# Designing a nanobody against a pyridoxamine 5'-phosphate oxidase domain protein

The target is a pyridoxamine 5'-phosphate oxidase N-terminal domain-containing protein from the Parcubacteria group, and the sequence shown may be just one domain. Its binding site spans helices, strands and loops, mixing hydrophobic and charged side chains.

Target sequence: MNTQIQALLDKENVGVLSVLLPDGSPHVSAMHYSYSAEPFRIFVQTALPTNKTWHFERDGDTVKGAFVVGLSENDWVTLQVRGDVSLVRDPARLEEITKIHYAKFPHAEEYRDSGNVFLEIVPNWSRYSDFKTKPKTVIRHIGE

Starting nanobody: EVQLVESGGGLVQAGGSLRLSCVASGIDKGMFSLAWYRQPPGNERDWVATIFSNSTDYADSVKGRFTVSRDNAKNTLYLQMNSLEPEDTATYYCWDMVRQIWGQGTLVTVSS

The two are predicted to dock like this:
């Protein structure tokens, strides 16, 4: 993964996740996120039951979603991601993800007993834009 | 503190039936996603069945023979095991995905 993209993902704590609801309408939330670089994955912790999680009644269920980070007016960078969103059910995978997430957000572990779960975003489309250069820098297919 | 305690394991003949229970204590937010795993002697833990909200899902090896259910009033997860086979011999564990905790396990031995 490009070092500028990693720097953005490491610096920011909050991104915006959108998922499609069963009626086809978008649902949008600002969330704390963590990530892995190889493979590129985005992880978010969220409460149950929520509109973001009720689509995942069976193992392997996914919904289409999008994620954006780089919300600061002062940084002039953004990362956009589209992909499949799933509920993490596998104990070994969940252990891996929670180690990553709680390393970034040590205080978030106190919400473990509050009915929270993890979502994993698997990117199939991505775009990094840096507007500080002329012409602007654009990187696509991140972690592909 | 949340704890999961399995019970109902034992020795059963092939073709027989057994019902396992997993009692959850210390829960204040209800039971959202609970699962059964099993660990055959000398092997890794394998997924058996999950109950999530109002849906159930099963490993192919147990479909049609095992049924997972829960009683929210008793904070109890059940596994009804029918048509048991020697390969079903394992320690059976209850797992809470939300809290990421395991029970201690209950041994099921299926004799031929």
């Amino acid at each position: 993964m490009n070092t500028q993209i990693q720097a953005l993902l490491d610096k920011e704590n909050v991104g915006v996740l959108s998922v499609l609801l069963p009626d086809g309408s978008p649902h949008v939330s600002a969330m704390h996120y963590s990530y892995s670089a190889e493979p590129f994955r985005i992880f978010v912790q969220t409460a149950l039951p929520t509109n973001k999680t009720w689509h995942f009644e069976r193992d392997g269920d996914t919904v289409k979603g999008a994620f954006v980070v780089g919300l600061s007016e002062n940084d002039w960078v953004t990362l956009q991601v589209r992909g499949d969103v799933s509920l993490v059910r596998d104990p070994a995978r969940l252990e891996e993800i929670t180690k990553i997430h709680y390393a970034k957000f040590p205080h978030a572990e106190e919400y473990r007993d509050s009915g929270n779960v993890f979502l994993e975003i698997v990117p199939n489309w991505s775009r990094y834009s840096d507007f500080k250069t002329k012409p602007k820098t654009v990187i696509r297919h991140i972690g592909e | 503190e949340v704890q999961l305690v399995e019970s109902g394991g034992g020795l059963v003949q092939a073709g027989g039936s057994l019902r396992l229970s997993c009692v959850a204590s210390g829960i204040d937010k209800g039971m959202f996603s609970l699962a059964w795993y099993r660990q055959p002697p000398g092997n890794e833990r394998d997924w058996v069945a999950t109950i999530f909200s109002n849906s159930t899902d099963y490993a192919d090896s147990v479909k049609g023979r095992f049924t997972v259910s829960r009683d929210n009033a008793k904070n109890t997860l059940y596994l009804q095991m029918n048509s048991l086979e020697p390969e079903d011999t394992a320690t059976y564990y209850c797992w809470d995905m939300v809290r990421q905790i395991w029970g201690q396990g209950t041994l099921v031995t299926v004799s031929s």

Numbering runs sequentially along each chain, without an antibody numbering scheme. All structures are computed, and each outcome comes from comparing modelled interfaces, not from measurement.

At the start, the nanobody's CDR3 loop lies against target Leu87, Arg89, Pro91, Leu94 and Gly115. CDR2 meets target Leu48, Phe56 to Asp59, and Leu87, while CDR1 touches target Leu48, Ser114 and Gly115. Each design modifies the current lead, initially this nanobody, and is compared with it.

## Design 1

Problem: What follows from combining Phe52 to Leu in CDR2 with Met97 to Leu and Gln100 to Val in CDR3?

Solution: The design is a far poorer predicted binder and is set aside. Originally, binder Phe52 packs against target Leu48, Phe56 and Leu87, binder Met97 against target Leu87 and Arg89, and binder Gln100 against target Leu94. The variant has no reliable pose, and no single replacement can be blamed.

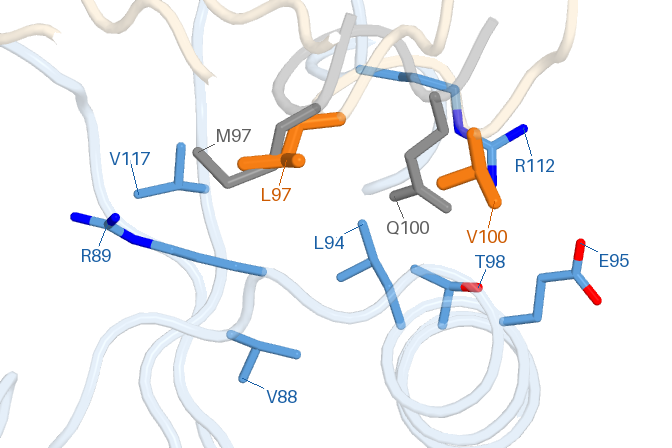
Binder Met97 to Leu and Gln100 to Val near target Arg89 and Leu94, with old side chains gray, new ones orange and target residues blue. Only one of the repeated predictions is pictured each time, with dashes for its possible hydrogen bonds; only those that persist from model to model count as bonds in the text.

## Design 2

Problem: How does Val98 to Arg, in CDR3, affect the interface?

Solution: The modelled interface deteriorates sharply, so valine stays. Binder Val98 rests on target Gly115, while the arginine variant cannot be placed with confidence. A long, charged side chain may not fit so close to the target's backbone.

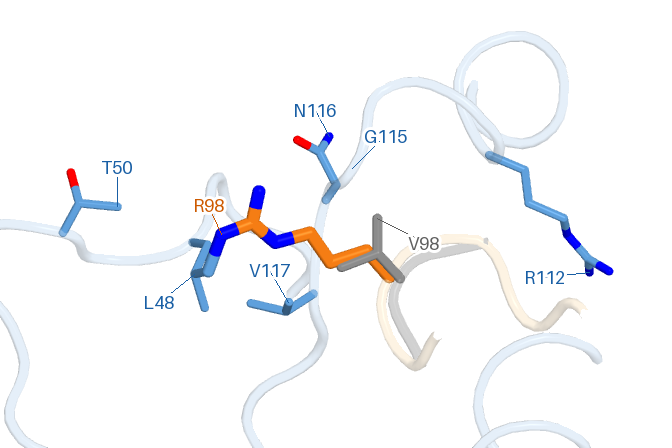
Binder Val98 to Arg near target Arg112, Gly115 and Asn116.

## Design 3

Problem: What is the effect of Arg99 to Lys, also in CDR3?

Solution: It scores far below the current lead and is dropped. Binder Arg99 only grazes target Arg112 and Asp113, and lysine keeps the positive charge, yet no dependable pose emerges. The contacts do not explain this.

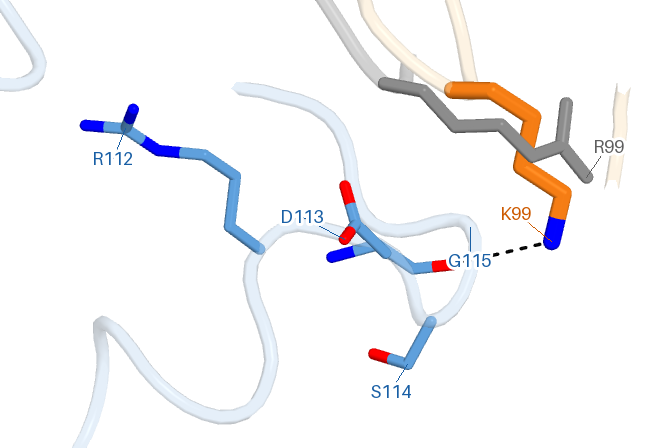
Binder Arg99 to Lys beside target Arg112 and Asp113.

## Design 4

Problem: How does Phe52 to Ile, in CDR2, fare alone?

Solution: This is a better predicted binder and becomes the current lead. The binder's phenylalanine packs against target Leu48, Phe56 and Leu87, whereas isoleucine only brushes Leu48, Leu87 and Arg89. Added contact therefore cannot explain the gain, though a smaller hydrophobic side chain may let the loop settle more easily.

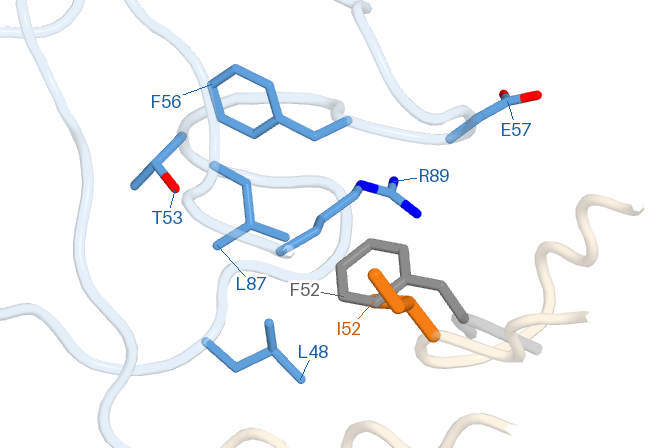
Binder Phe52 to Ile among target Leu48, Phe56, Leu87 and Arg89.

## Design 5

Problem: What does Met97 to Tyr do in CDR3?

Solution: The score is about level, and the current lead keeps methionine. Binder Met97 lies on target Arg89. Tyrosine instead hydrogen-bonds to the backbone of target Val88 and Phe118 and packs against Val88, Leu94 and Val117.

Binder Val98 and Gln100 also gain contacts, but binder Phe32, Ser55 and Trp95 lose their packing on target Leu48, Glu57 and Arg89, respectively. The gains and losses plausibly cancel.

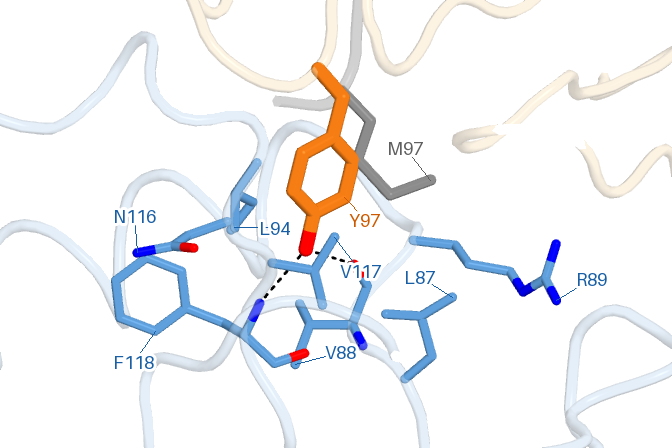
Binder Met97 to Tyr among target Val88, Arg89, Leu94, Val117 and Phe118.

## Design 6

Problem: What happens with Asp57 to Glu in CDR2?

Solution: The design is inferior by the score, so aspartate remains. Binder Asp57 packs against target Arg58, forms a salt bridge with it and hydrogen-bonds to the backbone of target Asp59. Glutamate keeps only the packing. In this pose, its extra carbon apparently carries the charge past both partners.

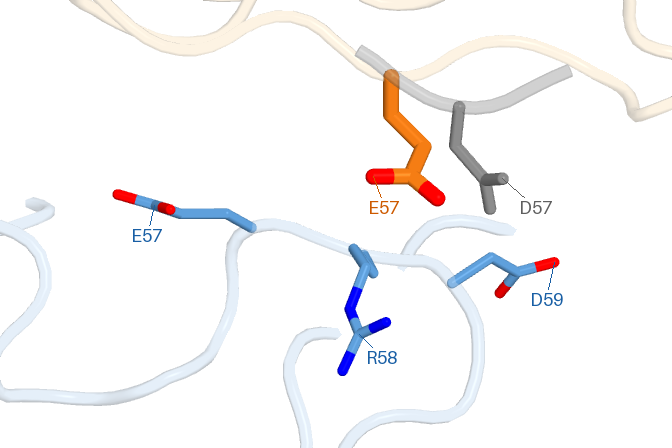
Binder Asp57 to Glu beside target Arg58 and Asp59.

## Design 7

Problem: How do Phe32 to Asn in CDR1, Ser55 to Arg in CDR2 and Gln100 to Val in CDR3 fare together?

Solution: The modelled interface improves, and all three enter the current lead. The pose shifts. Binder position 32 trades packing on target Leu48 and Gly115 for a hydrogen bond to Arg112. Binder position 55 moves from target Glu57 to Leu48, and position 100 from target Leu94 to Glu95 and Thr98.

Binder Ser33 and Ser53 gain hydrogen bonds to target Asn116, and binder Ile52 reaches target Val117. Meanwhile, binder Asp57 loses its packing on target Arg58 and its bond to Asp59, and binder Trp95 leaves target Arg89. The new arrangement may account for the gain, but no replacement can be credited alone.

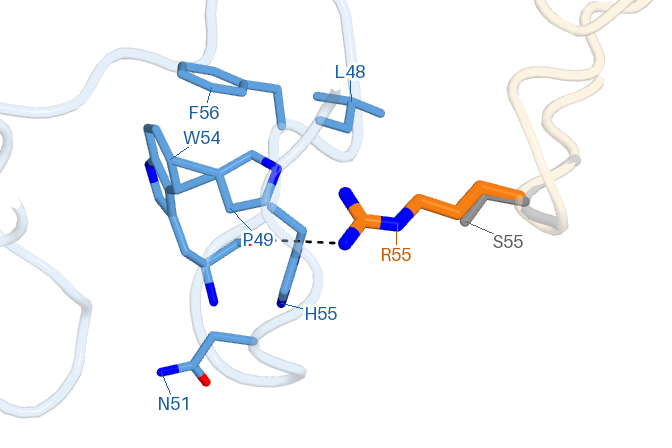
Binder Ser55 to Arg near target Leu48, Pro49 and Asn51, with the earlier binder laid onto the variant's pose.

## Design 8

Problem: What comes of Asn32 to Met in CDR1, with Arg55 to Asp and Asp57 to Gln in CDR2?

Solution: The combination scores far below the current lead and is discarded. Binder Met32 loses asparagine's hydrogen bond to target Arg112 and finds no steady partner. Binder Asp55 gives up packing on target Leu48 and merely skims Asn51.

Binder Gln57 engages more than aspartate does, hydrogen-bonding to target Arg89 and the backbone of target Glu57. Binder Arg99 gains target Arg112, but binder Val98 loses target Phe118. The losses seem to dominate, though their causes cannot be separated.

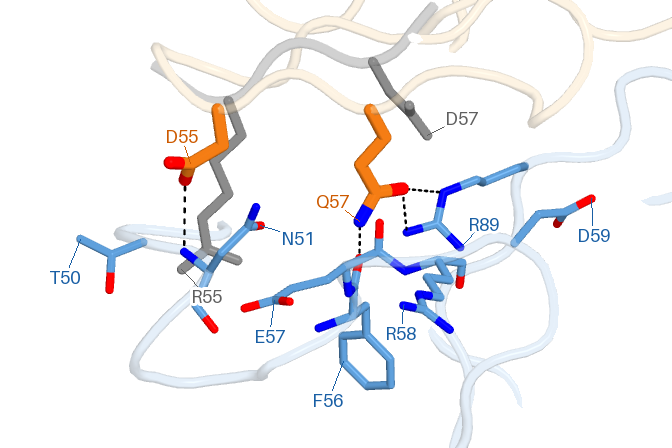
Binder Arg55 to Asp and Asp57 to Gln near target Asn51, Glu57 and Arg89.

## Design 9

Problem: How does Met97 to Leu, in CDR3, behave by itself?

Solution: The result is a much poorer predicted binder, so methionine stays. Binder Met97 packs against target Arg89 and Leu94, while the leucine variant has no trustworthy pose. Both residues are hydrophobic, which suggests that methionine's flexible, unbranched shape matters here.

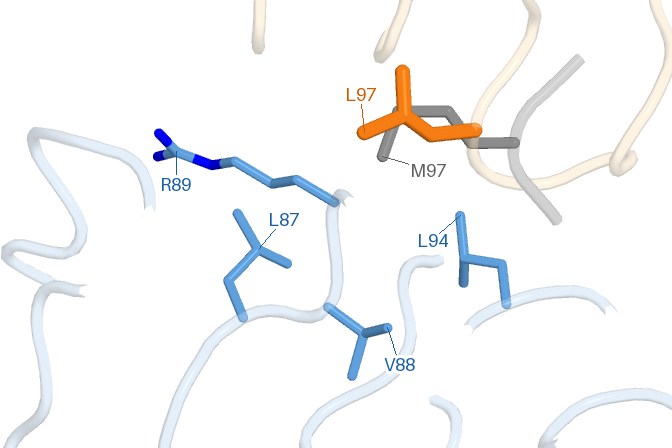
Binder Met97 to Leu near target Arg89 and Leu94.

## Design 10

Problem: What does Asp57 to Glu do in CDR2 of the current lead?

Solution: It is superior by the score and becomes the current lead. Binder Asp57 hardly reaches target Glu57 and Arg58, whereas glutamate forms a salt bridge with target Arg89. The extra length that seems unhelpful in Design 6 apparently suits the shifted pose, where a different arginine is within reach.

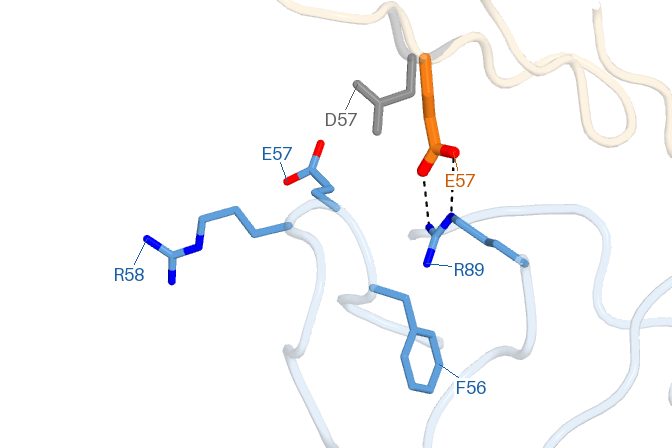
Binder Asp57 to Glu near target Glu57, Arg58 and Arg89.

## Design 11

Problem: What is the effect of Lys29 to Tyr in CDR1, with Val98 to Glu and Val100 to Gln in CDR3?

Solution: The modelled interface deteriorates greatly, and none is kept. In the current lead, binder Lys29 rests on target Arg112. Binder Val98 packs against target Asn116 and Phe118, and its backbone hydrogen-bonds to target Tyr102. Binder Val100 covers target Leu94, Glu95 and Thr98.

The variant's pose is uncertain. Making two packed valines polar could be costly, but the replacements are not isolated.

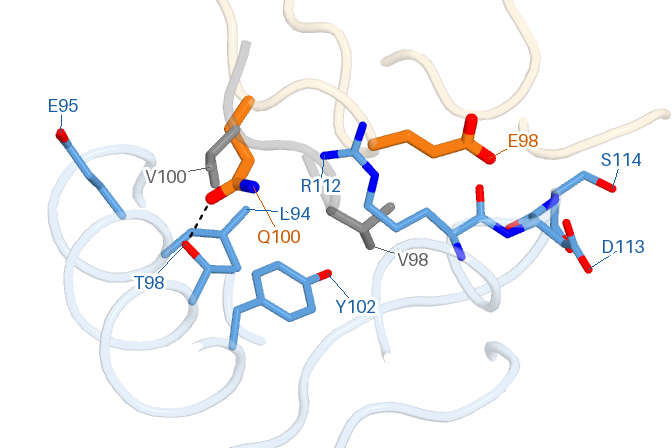
Binder Val98 to Glu and Val100 to Gln near target Leu94, Thr98 and Tyr102.

## Design 12

Problem: How does Arg99 to His, in CDR3, compare?

Solution: It is far inferior by the score, so arginine is retained. Binder Arg99 only grazes target Glu109. Histidine packs against target Arg112 and hydrogen-bonds to it through its own backbone, while binder Val98 gains target Ser114.

However, binder Lys29 loses target Arg112, binder Ser33 loses its bond to target Asn116, and binder Ile52 loses target Leu87. The local gain seems to come at the expense of the other two loops.

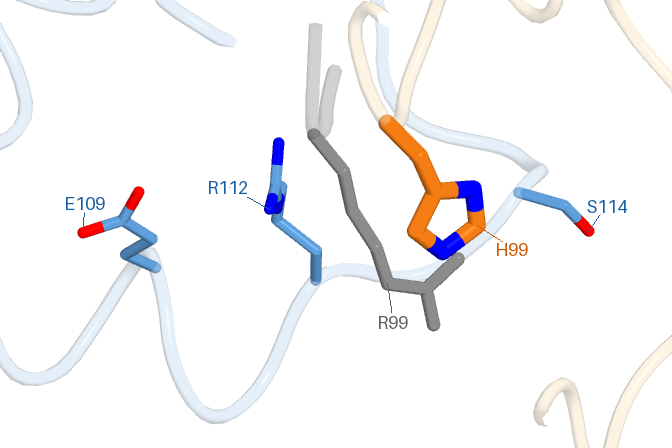
Binder Arg99 to His near target Glu109, Arg112 and Ser114.

## Design 13

Problem: What follows from Ile27 to Arg in CDR1, with Met97 to Gln and Val100 to Ile in CDR3?

Solution: This much poorer predicted binder is set aside. Binder Ile27 has no steady target contact, but binder Met97 and Val100 both pack against target Leu94 and nearby residues. Glutamine adds polarity there and isoleucine adds bulk. With no reliable pose, the cause remains unresolved.

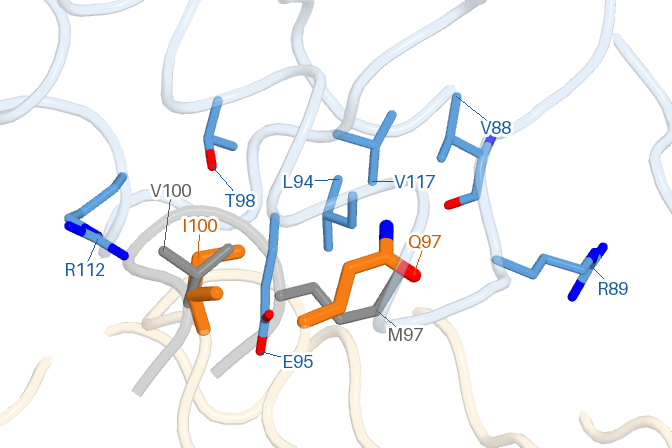
Binder Val100 to Ile and Met97 to Gln near target Arg89, Leu94 and Thr98.

## Design 14

Problem: What does Val100 to Ile do alone in CDR3?

Solution: The design scores far below the current lead, and valine stays. Both side chains pack against target Leu94, Glu95 and Thr98, so the differences lie elsewhere. Binder Asn32 and Val98 gain hydrogen bonds to target Asp113 and Arg112, respectively, but binder Lys29, Ile52 and Trp95 lose target Arg112, Leu87 and Leu94. One extra carbon may be enough to nudge the nanobody out of position.

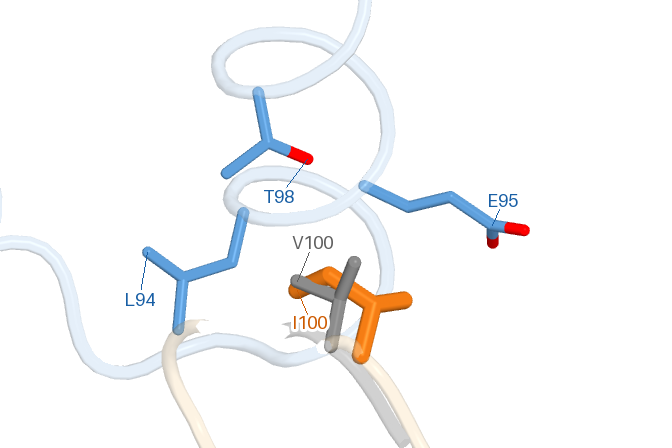
Binder Val100 to Ile against target Leu94, Glu95 and Thr98.

## Design 15

Problem: How does Met97 to Tyr fare in CDR3 of the current lead?

Solution: The modelled interface deteriorates severely, and the replacement is dropped. Binder Met97 lies against target Arg89 and Leu94, whereas the tyrosine variant cannot be placed reliably. Since tyrosine is neutral in Design 5, the shifted pose may leave less room for a ring.

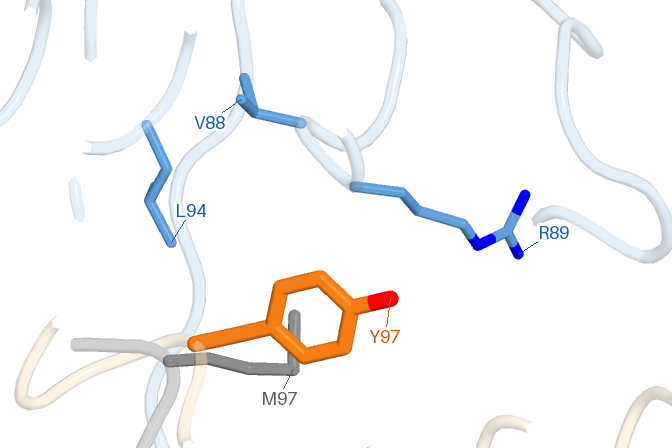
Binder Met97 to Tyr near target Val88, Arg89 and Leu94.

## Design 16

Problem: What comes of Gly30 to Ala and Ser33 to Glu in CDR1, with Ile52 to Leu in CDR2?

Solution: The design is far inferior by the score, leaving the current lead unchanged. Binder Gly30 has no steady target contact, binder Ser33 hydrogen-bonds to the backbone of target Asn116, and binder Ile52 packs against target Leu87 and Val117. No convincing pose is found for the variant. Glutamate may be too large for serine's place, but any of the three could be responsible.

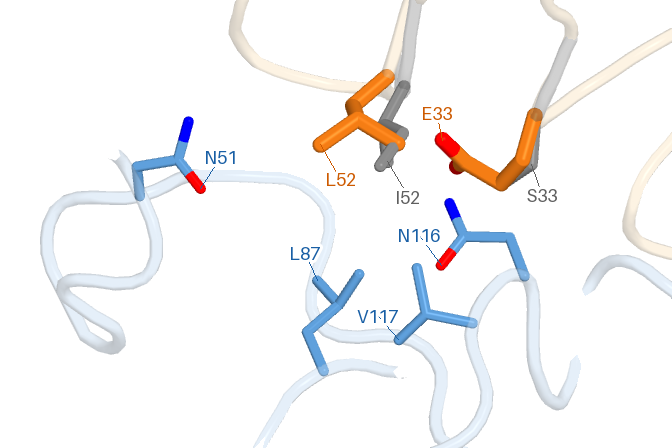
Binder Ile52 to Leu and Ser33 to Glu near target Leu87, Asn116 and Val117, with the variant laid onto the earlier design's pose.

## The resulting nanobody

Design 10 is the best overall. It carries Phe32 to Asn, Phe52 to Ile, Ser55 to Arg, Asp57 to Glu and Gln100 to Val. It scores far above the start, and its predicted interface is confident.

Final sequence: EVQLVESGGGLVQAGGSLRLSCVASGIDKGMNSLAWYRQPPGNERDWVATIISNRTEYADSVKGRFTVSRDNAKNTLYLQMNSLEPEDTATYYCWDMVRVIWGQGTLVTVSS

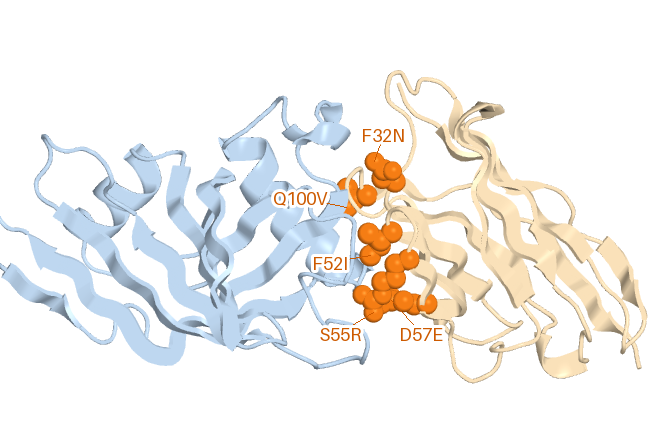
The whole final complex, with the target pale blue, the binder pale orange and side chains that differ from the start as orange spheres.

## What this target wants from a binder

The predictions favor closely fitted hydrophobic packing along the target's helix from Pro91 to Thr98. Binder Tyr37, Trp95 and Trp102 cover target Pro91, flexible Met97 lies on target Arg89 and Leu94, and compact Val100 meets target Leu94, Glu95 and Thr98.

On the target's strands, they favor modestly sized hydrophobic residues: binder Ile52 against target Leu87 and Val117, and binder Val98 against target Asn116 and Phe118. Small polar residues complete this patch, with binder Asn32 packing on target Asn116 and binder Ser33 bonding to its backbone. Binder Lys29 rests on target Arg112, and binder position 57 needs an acid long enough to reach target Arg89.

In this pose, the predictions argue against leucine or tyrosine at binder position 97 and isoleucine at 100. Charge at 98 also appears unwelcome, and Arg99 is best kept despite its faint contacts. Even conservative replacements can be costly, and one that fares badly in one pose may deserve another look when the pose changes.